# Side-chain swaps in a nanobody against a bacterial HIT-like protein

The target is a bacterial HIT-like protein: MEPSLYDNDNVFAKILRGELPCTKVYEDDNVLAFHDIKPEAPVHVLVIPKGKFVSFDDFVESGYDVSEFFKTVGKIARQFNLHTGGYRLVTNHGKSAGQIVHHFHVHILGYPQREHDCTNNSGE

The starting nanobody, numbered sequentially along its chain: QLQLVESGGGLVQAGGSMRLSCAASGSISDLFIGWHRQAPGKQRELVAAIWGDYTYYDDSVKGRFTISRDNTKNTVYLQMNSLKVEDTAVYYCARLSFSGSPSAYWGQGTQVTVSS

The predicted pose of the binder on its target:
Amino acid sequence: MEPSLYDNDNVFAKILRGELPCTKVYEDDNVLAFHDIKPEAPVHVLVIPKGKFVSFDDFVESGYDVSEFFKTVGKIARQFNLHTGGYRLVTNHGKSAGQIVHHFHVHILGYPQREHDCTNNSGE
Amino acid sequence: QLQLVESGGGLVQAGGSMRLSCAASGSISDLFIGWHRQAPGKQRELVAAIWGDYTYYDDSVKGRFTISRDNTKNTVYLQMNSLKVEDTAVYYCARLSFSGSPSAYWGQGTQVTVSS
């Protein structure tokens, strides 16, 4: 039995076609980025290619310009000043890793402000 | 904080039907909500999920189960038809992220027992 194929009715496919709303952060011919509906960090953005890829697994074998995609991810992180504060990039492959939406996406989980001074009360 | 409460479980004969409810303490119109189940000795598995018009079904229940929502009652439903003994489990509802990461917010669940 072959692995799962791309389902054209997944939620990100519907967002790309304009059938469901999203709060856009960035868009070009190849990439759409938008806020997650259940943020897990102060900045929580999803970055998706517009091509029909199920996860990282088929994306990297696709002939898509993987380097340009991740340069765009980095640009978006800098747009939120995450390069100075810190961020995580997360992507999940498969049901056992908890993947629900079978359209390749990368989470940017970002902390634009360091909590340095909150834990250090050296002023007094 | 949104609370989700499961109800509607019980004992049912194989081939029967049952509807589970997931009542929310607030609006669900913009939420991604899933039904999970856990049978004794097994891992919890996602069974069905809904966000707007988007629905997802695990292959084991596709064609037998239908997920739906009523935004005016802040409730998500799982209609289970053609029930099998293998569907016996505690059923939980929970909020999902787009990544599908499991929620830490699990309620008490509702027991479904399918007898032959």

All structures and changes in binding described here are computational predictions, not laboratory measurements.

## 1. p.Ser97Trp

With p.Ser97Trp in the binder's CDR3 loop, computed binding goes down. Ser97 lightly brushes target Asp36, Lys38 and Glu40, whereas the tryptophan variant cannot be placed reliably. A bulky ring probably fits poorly beside these charged residues. The starting design remains the template, the best design so far, on which each swap is made and judged.

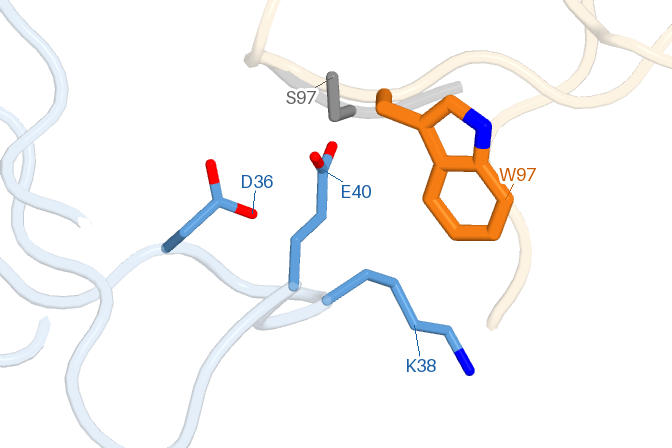
The swap p.Ser97Trp, with the old side chain in gray, the new one in orange, and target Asp36, Lys38 and Glu40 in blue. Only one of the repeated predictions is pictured each time, with dashes for its possible hydrogen bonds; the text goes by what most predictions agree on, which may be fewer bonds.

## 2. p.Ser101Asp

The CDR3 swap p.Ser101Asp leaves computed binding about the same. Ser101 has no steady partner, while aspartate meets the similarly negative target Glu40. Elsewhere, binder Phe98 gains a backbone hydrogen bond to target His105, and binder Tyr54 loses target Asn10. Gains and costs may cancel, and the template keeps serine.

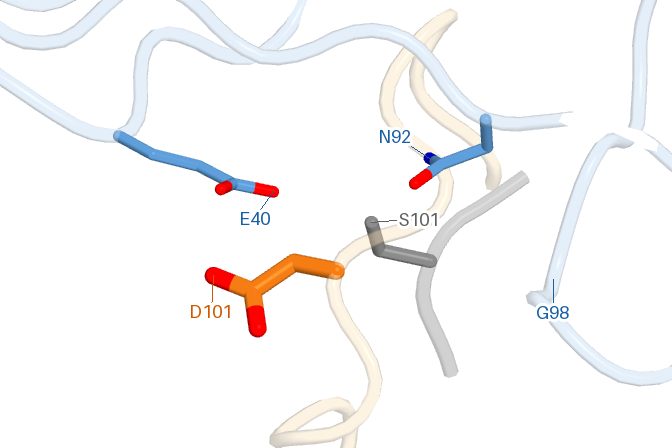
The swap p.Ser101Asp with target Glu40, Asn92 and Gly98.

## 3. p.Tyr54Gln

In CDR2, p.Tyr54Gln is predicted to impair binding. Tyr54 rests against target Asn10 and Val11, and with glutamine the binding geometry becomes uncertain. Glutamine can form hydrogen bonds but lacks a broad aromatic face, which may be what this patch needs.

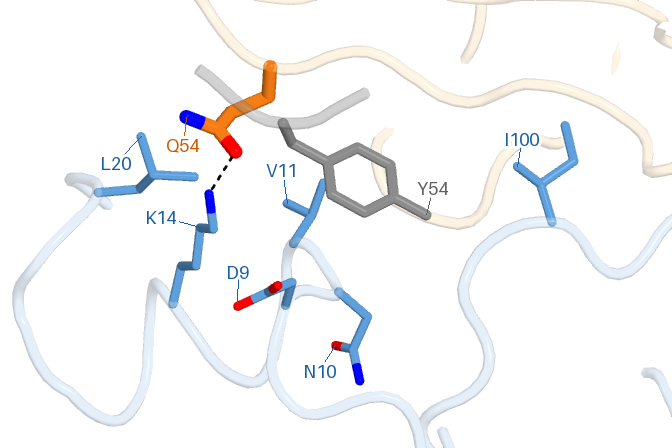
The swap p.Tyr54Gln near target Asn10, Val11, Lys14 and Leu20.

## 4. p.Phe32Trp

Computed binding falls with p.Phe32Trp in CDR1. Phe32 lies against target Ile37 and Ile100, a natural pairing of nonpolar side chains. The variant yields no dependable complex, so crowding by the larger ring is only a possible explanation.

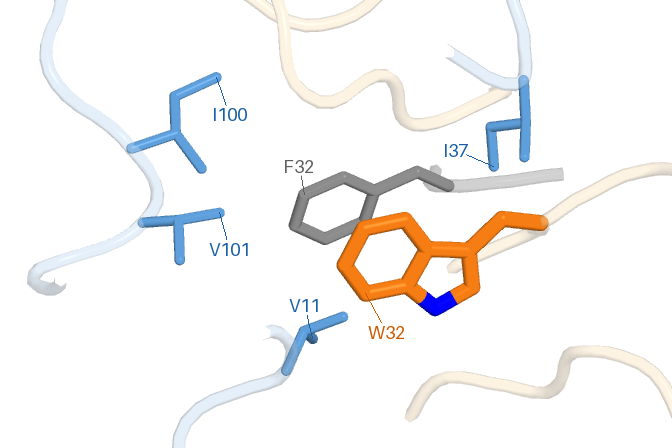
The swap p.Phe32Trp with target Val11, Ile37, Ile100 and Val101.

## 5. p.Gly100Trp

Introducing p.Gly100Trp into CDR3 makes little difference to computed binding. Glycine only grazes target Gly98 and Ile100, while tryptophan settles against target Ile100 and Val101. The added hydrophobic contact may be offset by the cost of accommodating a rigid ring. The swap is not carried forward.

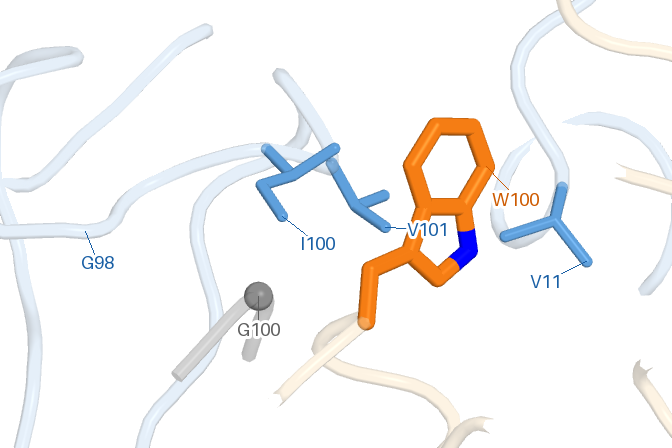
The swap p.Gly100Trp beside target Gly98, Ile100 and Val101.

## 6. p.Tyr54Asn

The CDR2 variant p.Tyr54Asn lowers computed binding. Tyrosine's contacts with target Asn10 and Val11 give way to an uncertain arrangement. Asparagine is polar like glutamine and shorter still, so it probably cannot cover the surface the ring does.

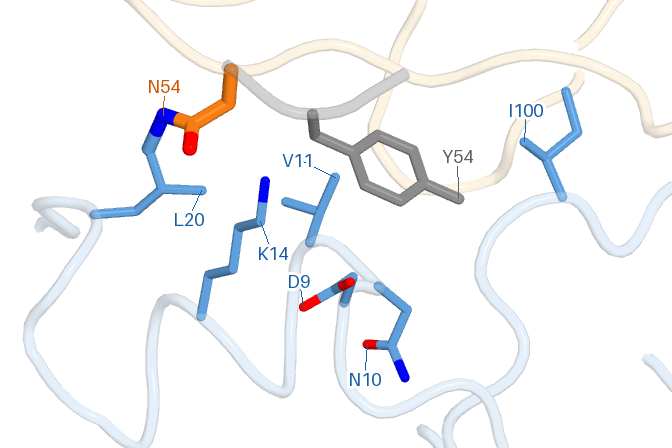
The swap p.Tyr54Asn near target Asn10, Val11, Lys14 and Leu20.

## 7. p.Tyr54Glu

At the same position, p.Tyr54Glu is predicted to weaken binding. No trustworthy placement emerges to replace tyrosine's fit against target Asn10 and Val11. Target Lys14 is nearby, but any attraction to glutamate apparently fails to make up for the ring.

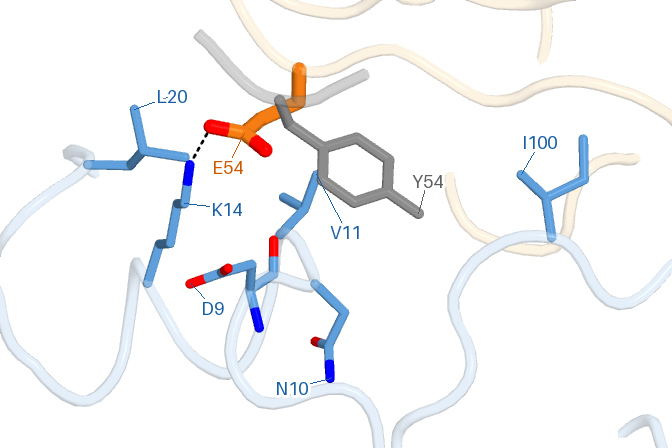
The swap p.Tyr54Glu with target Asp9, Asn10, Val11 and Lys14.

## 8. p.Pro102Ala

Computed binding holds steady with p.Pro102Ala in CDR3. Neither residue makes lasting contact with the target, and proline's restraint on the backbone seems dispensable here. With nothing gained, the template keeps proline.

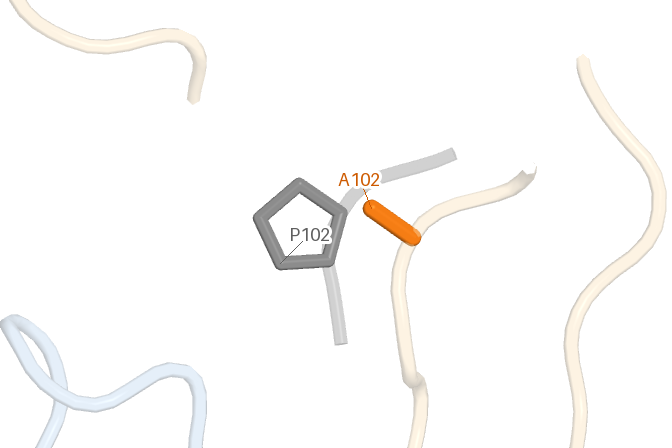
The swap p.Pro102Ala, with no target residue close enough to draw.

## 9. p.Tyr54His

With p.Tyr54His in CDR2, computed binding drops. Tyrosine covers target Asn10 and Val11, but the histidine variant has no well-defined position on the target. Aromatic character alone appears insufficient, perhaps because histidine's ring is smaller and more polar.

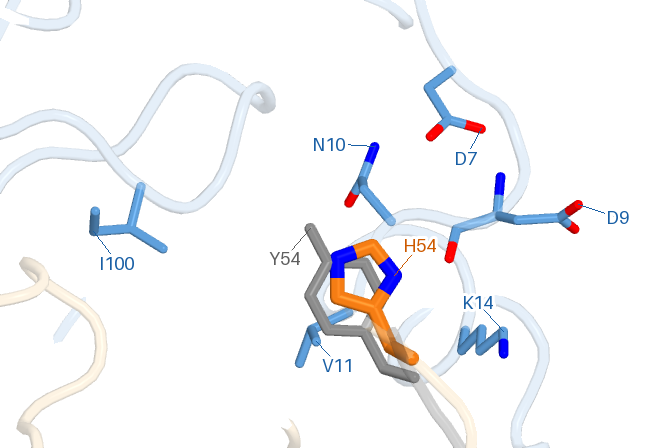
The swap p.Tyr54His near target Asp9, Asn10, Val11 and Lys14.

## 10. p.Phe98Leu

The CDR3 swap p.Phe98Leu is predicted to improve binding. Phenylalanine sits in a largely hydrophobic pocket of target Val11, Phe12, Phe34, Asp36, Ile37 and Leu46. Leucine retains target Phe34, Asp36 and Ile37 and adds a backbone hydrogen bond to Asp36, while binder Ser99 loses contact with target His107.

The smaller side chain may let the loop's backbone settle into hydrogen-bonding position, which would make fit more important than breadth of contact. This variant becomes the template.

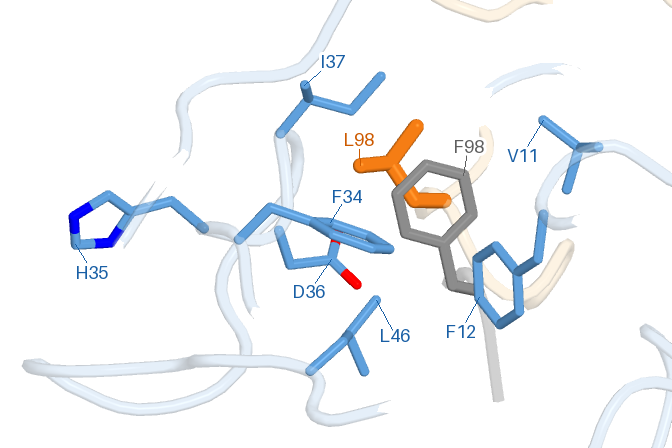
The swap p.Phe98Leu among target Val11, Phe12, Phe34, Asp36, Ile37 and Leu46.

## 11. p.Leu98Pro

Computed binding goes down sharply with p.Leu98Pro. Leucine touches target Phe34, Asp36 and Ile37 and makes the backbone hydrogen bond to Asp36, while the proline variant cannot be positioned with confidence. Proline lacks an amide hydrogen and restricts the backbone, so it could disrupt both that bond and the shape of CDR3.

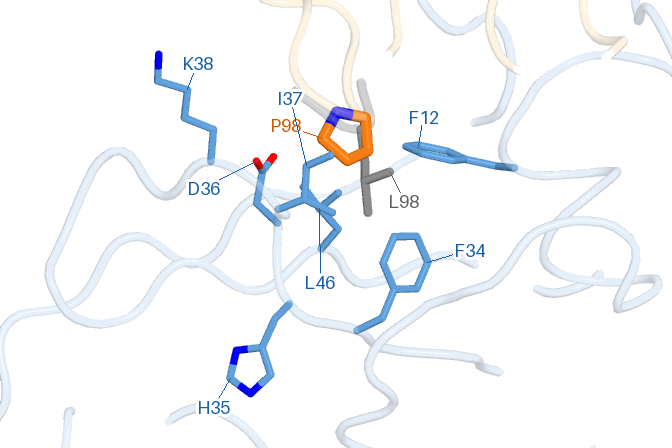
The swap p.Leu98Pro with target Phe34, Asp36 and Ile37.

## 12. p.Tyr54Met

In CDR2, p.Tyr54Met is predicted to impair binding severely. In this template Tyr54 lies against target Val11, Lys14 and Leu20; the variant gives no reliable complex. A flexible hydrophobic chain seems no better a substitute than the polar ones, which points to a need for tyrosine's large, flat ring and possibly its hydroxyl.

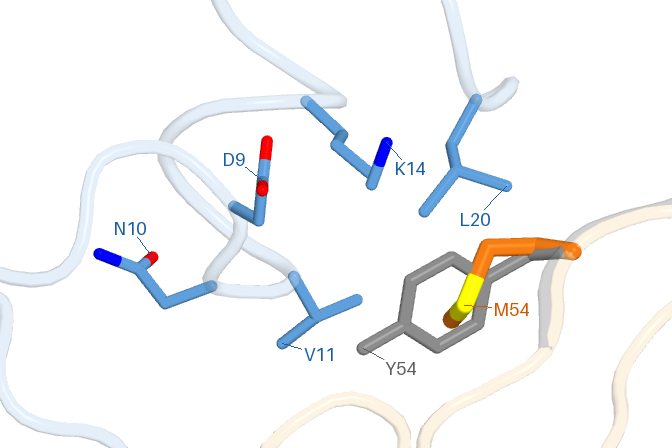
The swap p.Tyr54Met, laid onto the template's pose, with target Val11, Lys14 and Leu20.

## 13. p.Ser99Asp

With p.Ser99Asp in CDR3, computed binding goes up. Serine simply rests against target His105. Aspartate reaches target Phe12, His105 and His107 and hydrogen-bonds to both histidines, while binder Trp51 gains contact with target Ile15.

A carboxylate can accept hydrogen bonds through both oxygens, which suits a pair of histidines. That benefit apparently outweighs sitting near the negative target Asp36. Asp99 joins Leu98 in the template.

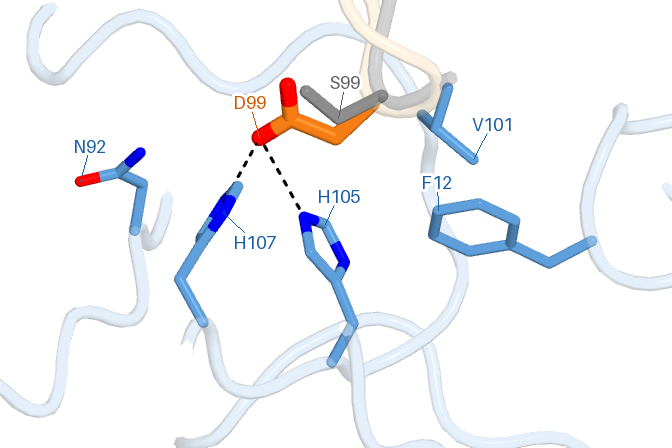
The swap p.Ser99Asp beside target Phe12, His105 and His107.

## 14. p.Gly100Met

The neighboring swap p.Gly100Met raises computed binding greatly. Glycine scarcely reaches target Ile100 and Val101, whereas methionine nestles against both. Its flexible, nonpolar chain can plausibly mold itself to these branched side chains.

Tryptophan reaches the same pair without benefit, although on an earlier template, so shape probably matters as well as hydrophobicity. Met100 is carried forward.

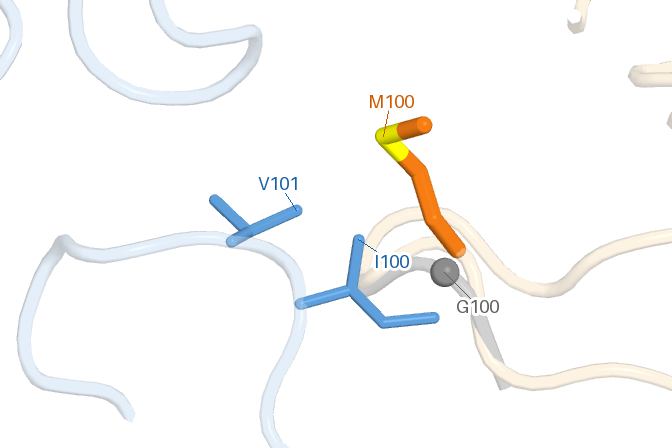
The swap p.Gly100Met with target Ile100 and Val101.

## 15. p.Leu96Phe

A large fall in computed binding follows p.Leu96Phe in CDR3. Leucine only skims target Ile37 and Lys38, yet the variant's placement becomes unreliable. Such light contacts do not explain the loss; leucine may instead help support the loop's shape.

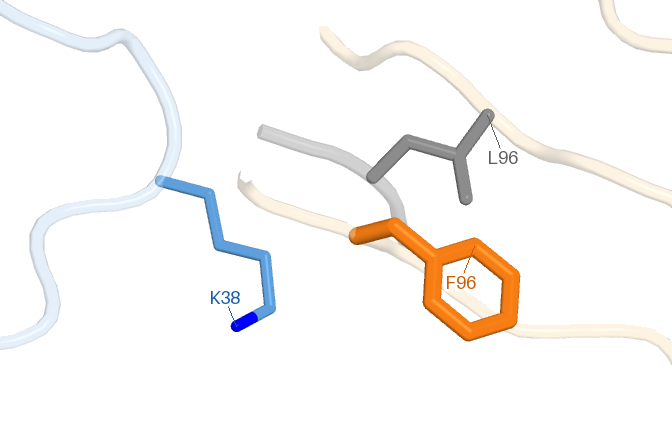
The swap p.Leu96Phe, laid onto the template's pose, near target Lys38.

## 16. p.Met100Tyr

The CDR3 variant p.Met100Tyr is predicted to impair binding strongly. Tyrosine keeps methionine's partners, target Ile100 and Val101, and adds target Val11, so the contacts alone do not account for the result. Taken with the tryptophan variant, it suggests that a rigid ring fits here less well than a flexible chain.

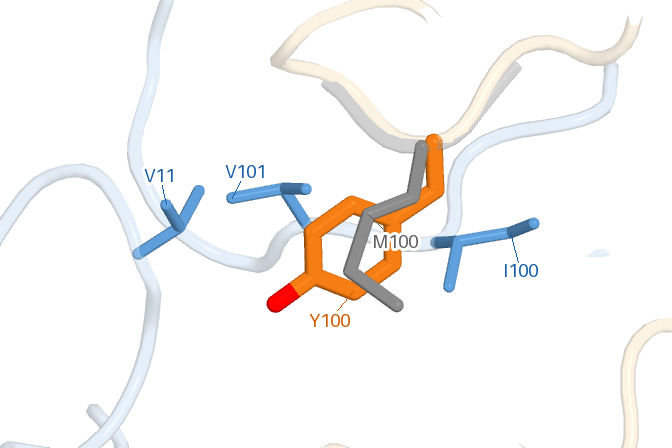
The swap p.Met100Tyr with target Val11, Ile100 and Val101.

## 17. p.Ser103Gly

Computed binding is essentially unchanged by p.Ser103Gly in CDR3. Serine makes glancing contact with target Lys38, and glycine with target Lys38 and Glu40. This peripheral side chain seems to contribute little, and the template stays as it is.

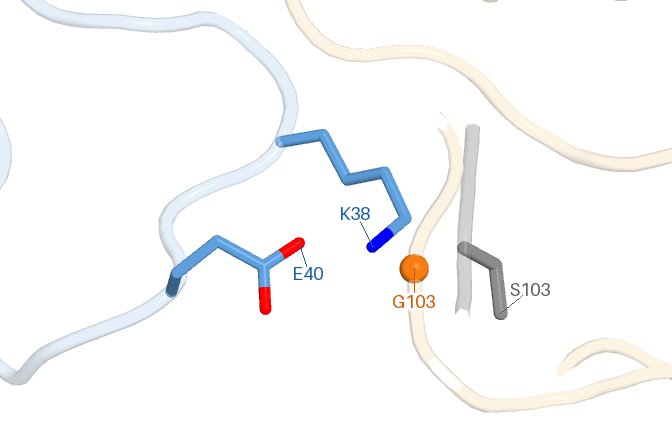
The swap p.Ser103Gly near target Lys38 and Glu40.

## 18. p.Phe32Tyr

In CDR1, p.Phe32Tyr brings computed binding down. Both rings lean on target Ile37, and binder Tyr56 gains contact with target Ile100, so no lost contact explains the drop. Tyrosine and tryptophan each add bulk and a polar group, either of which may be unwelcome at this nonpolar spot. Phe32 stays.

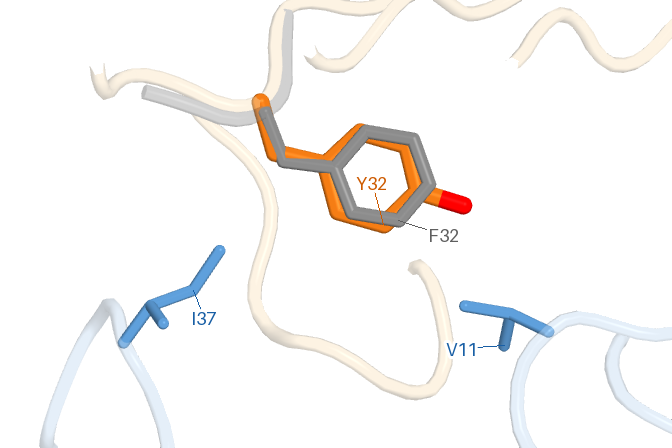
The swap p.Phe32Tyr beside target Val11 and Ile37.

## 19. p.Trp51Phe

The CDR2 swap p.Trp51Phe has no clear effect on computed binding. The smaller ring keeps target Leu20, Pro21 and Ile37 but gives up Val11. Binder Leu98 gains target Ile15 and loses its packing against target Asp36, and binder Phe32 loses target Ile37. Either aromatic residue seems able to cover this hydrophobic patch, and the template retains tryptophan.

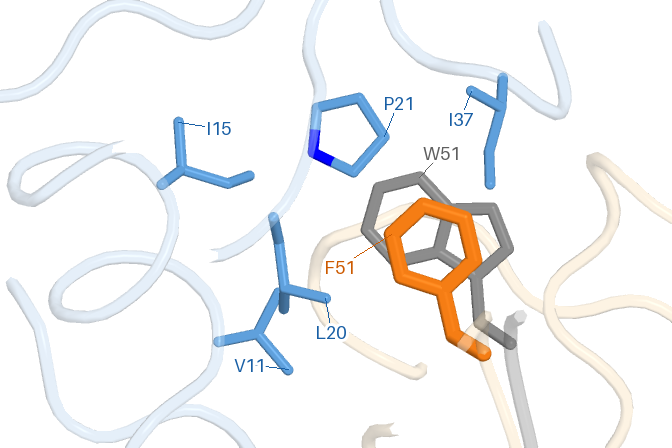
The swap p.Trp51Phe among target Val11, Ile15, Leu20, Pro21 and Ile37.

## What this target wants from a binder

The best design overall carries p.Phe98Leu, p.Ser99Asp and p.Gly100Met. Its interface is modelled with confidence, and its predicted binding is far better than that of the starting nanobody.

Its sequence is: QLQLVESGGGLVQAGGSMRLSCAASGSISDLFIGWHRQAPGKQRELVAAIWGDYTYYDDSVKGRFTISRDNTKNTVYLQMNSLKVEDTAVYYCARLSLDMSPSAYWGQGTQVTVSS

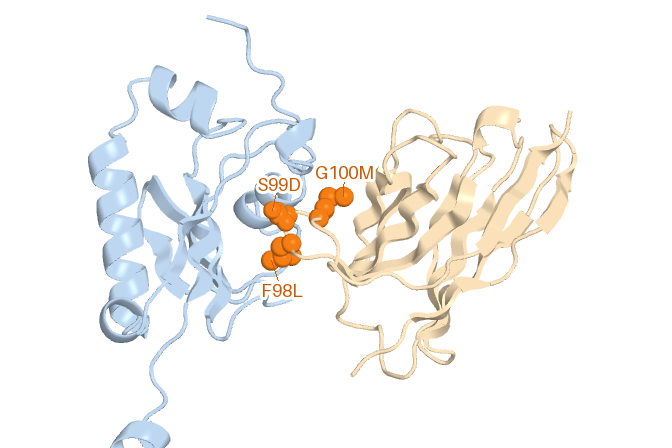
The whole final complex, with the target in pale blue, the binder in pale orange and the side chains that differ from the start as orange spheres.

The predictions favor a CDR3 in which an acidic residue sits between two nonaromatic, hydrophobic ones. In the final complex, binder Leu98 fills the pocket of target Phe12, Phe34, Ile37 and Leu46 and makes a backbone hydrogen bond to target Asp36. Binder Asp99 hydrogen-bonds to target His105 and His107, and binder Met100 covers target Ile100 and Val101.

Around this core, they favor aromatic binder residues: phenylalanine at 32 against target Ile37, tryptophan or phenylalanine at 51 against target Leu20, Pro21 and Ile37, and tyrosine at 54 against target Val11, Lys14 and Leu20. Binder Arg95 hydrogen-bonds to the backbone of target Ile37, and the binder's framework Leu46 touches target Ile100, though no variant tests either.

The swaps tried at binder positions 101 to 103 matter little. The predictions argue against replacing the binder's Tyr54, enlarging its Phe32, putting proline at 98, or choosing bulky rings at 96, 97, 98 or 100.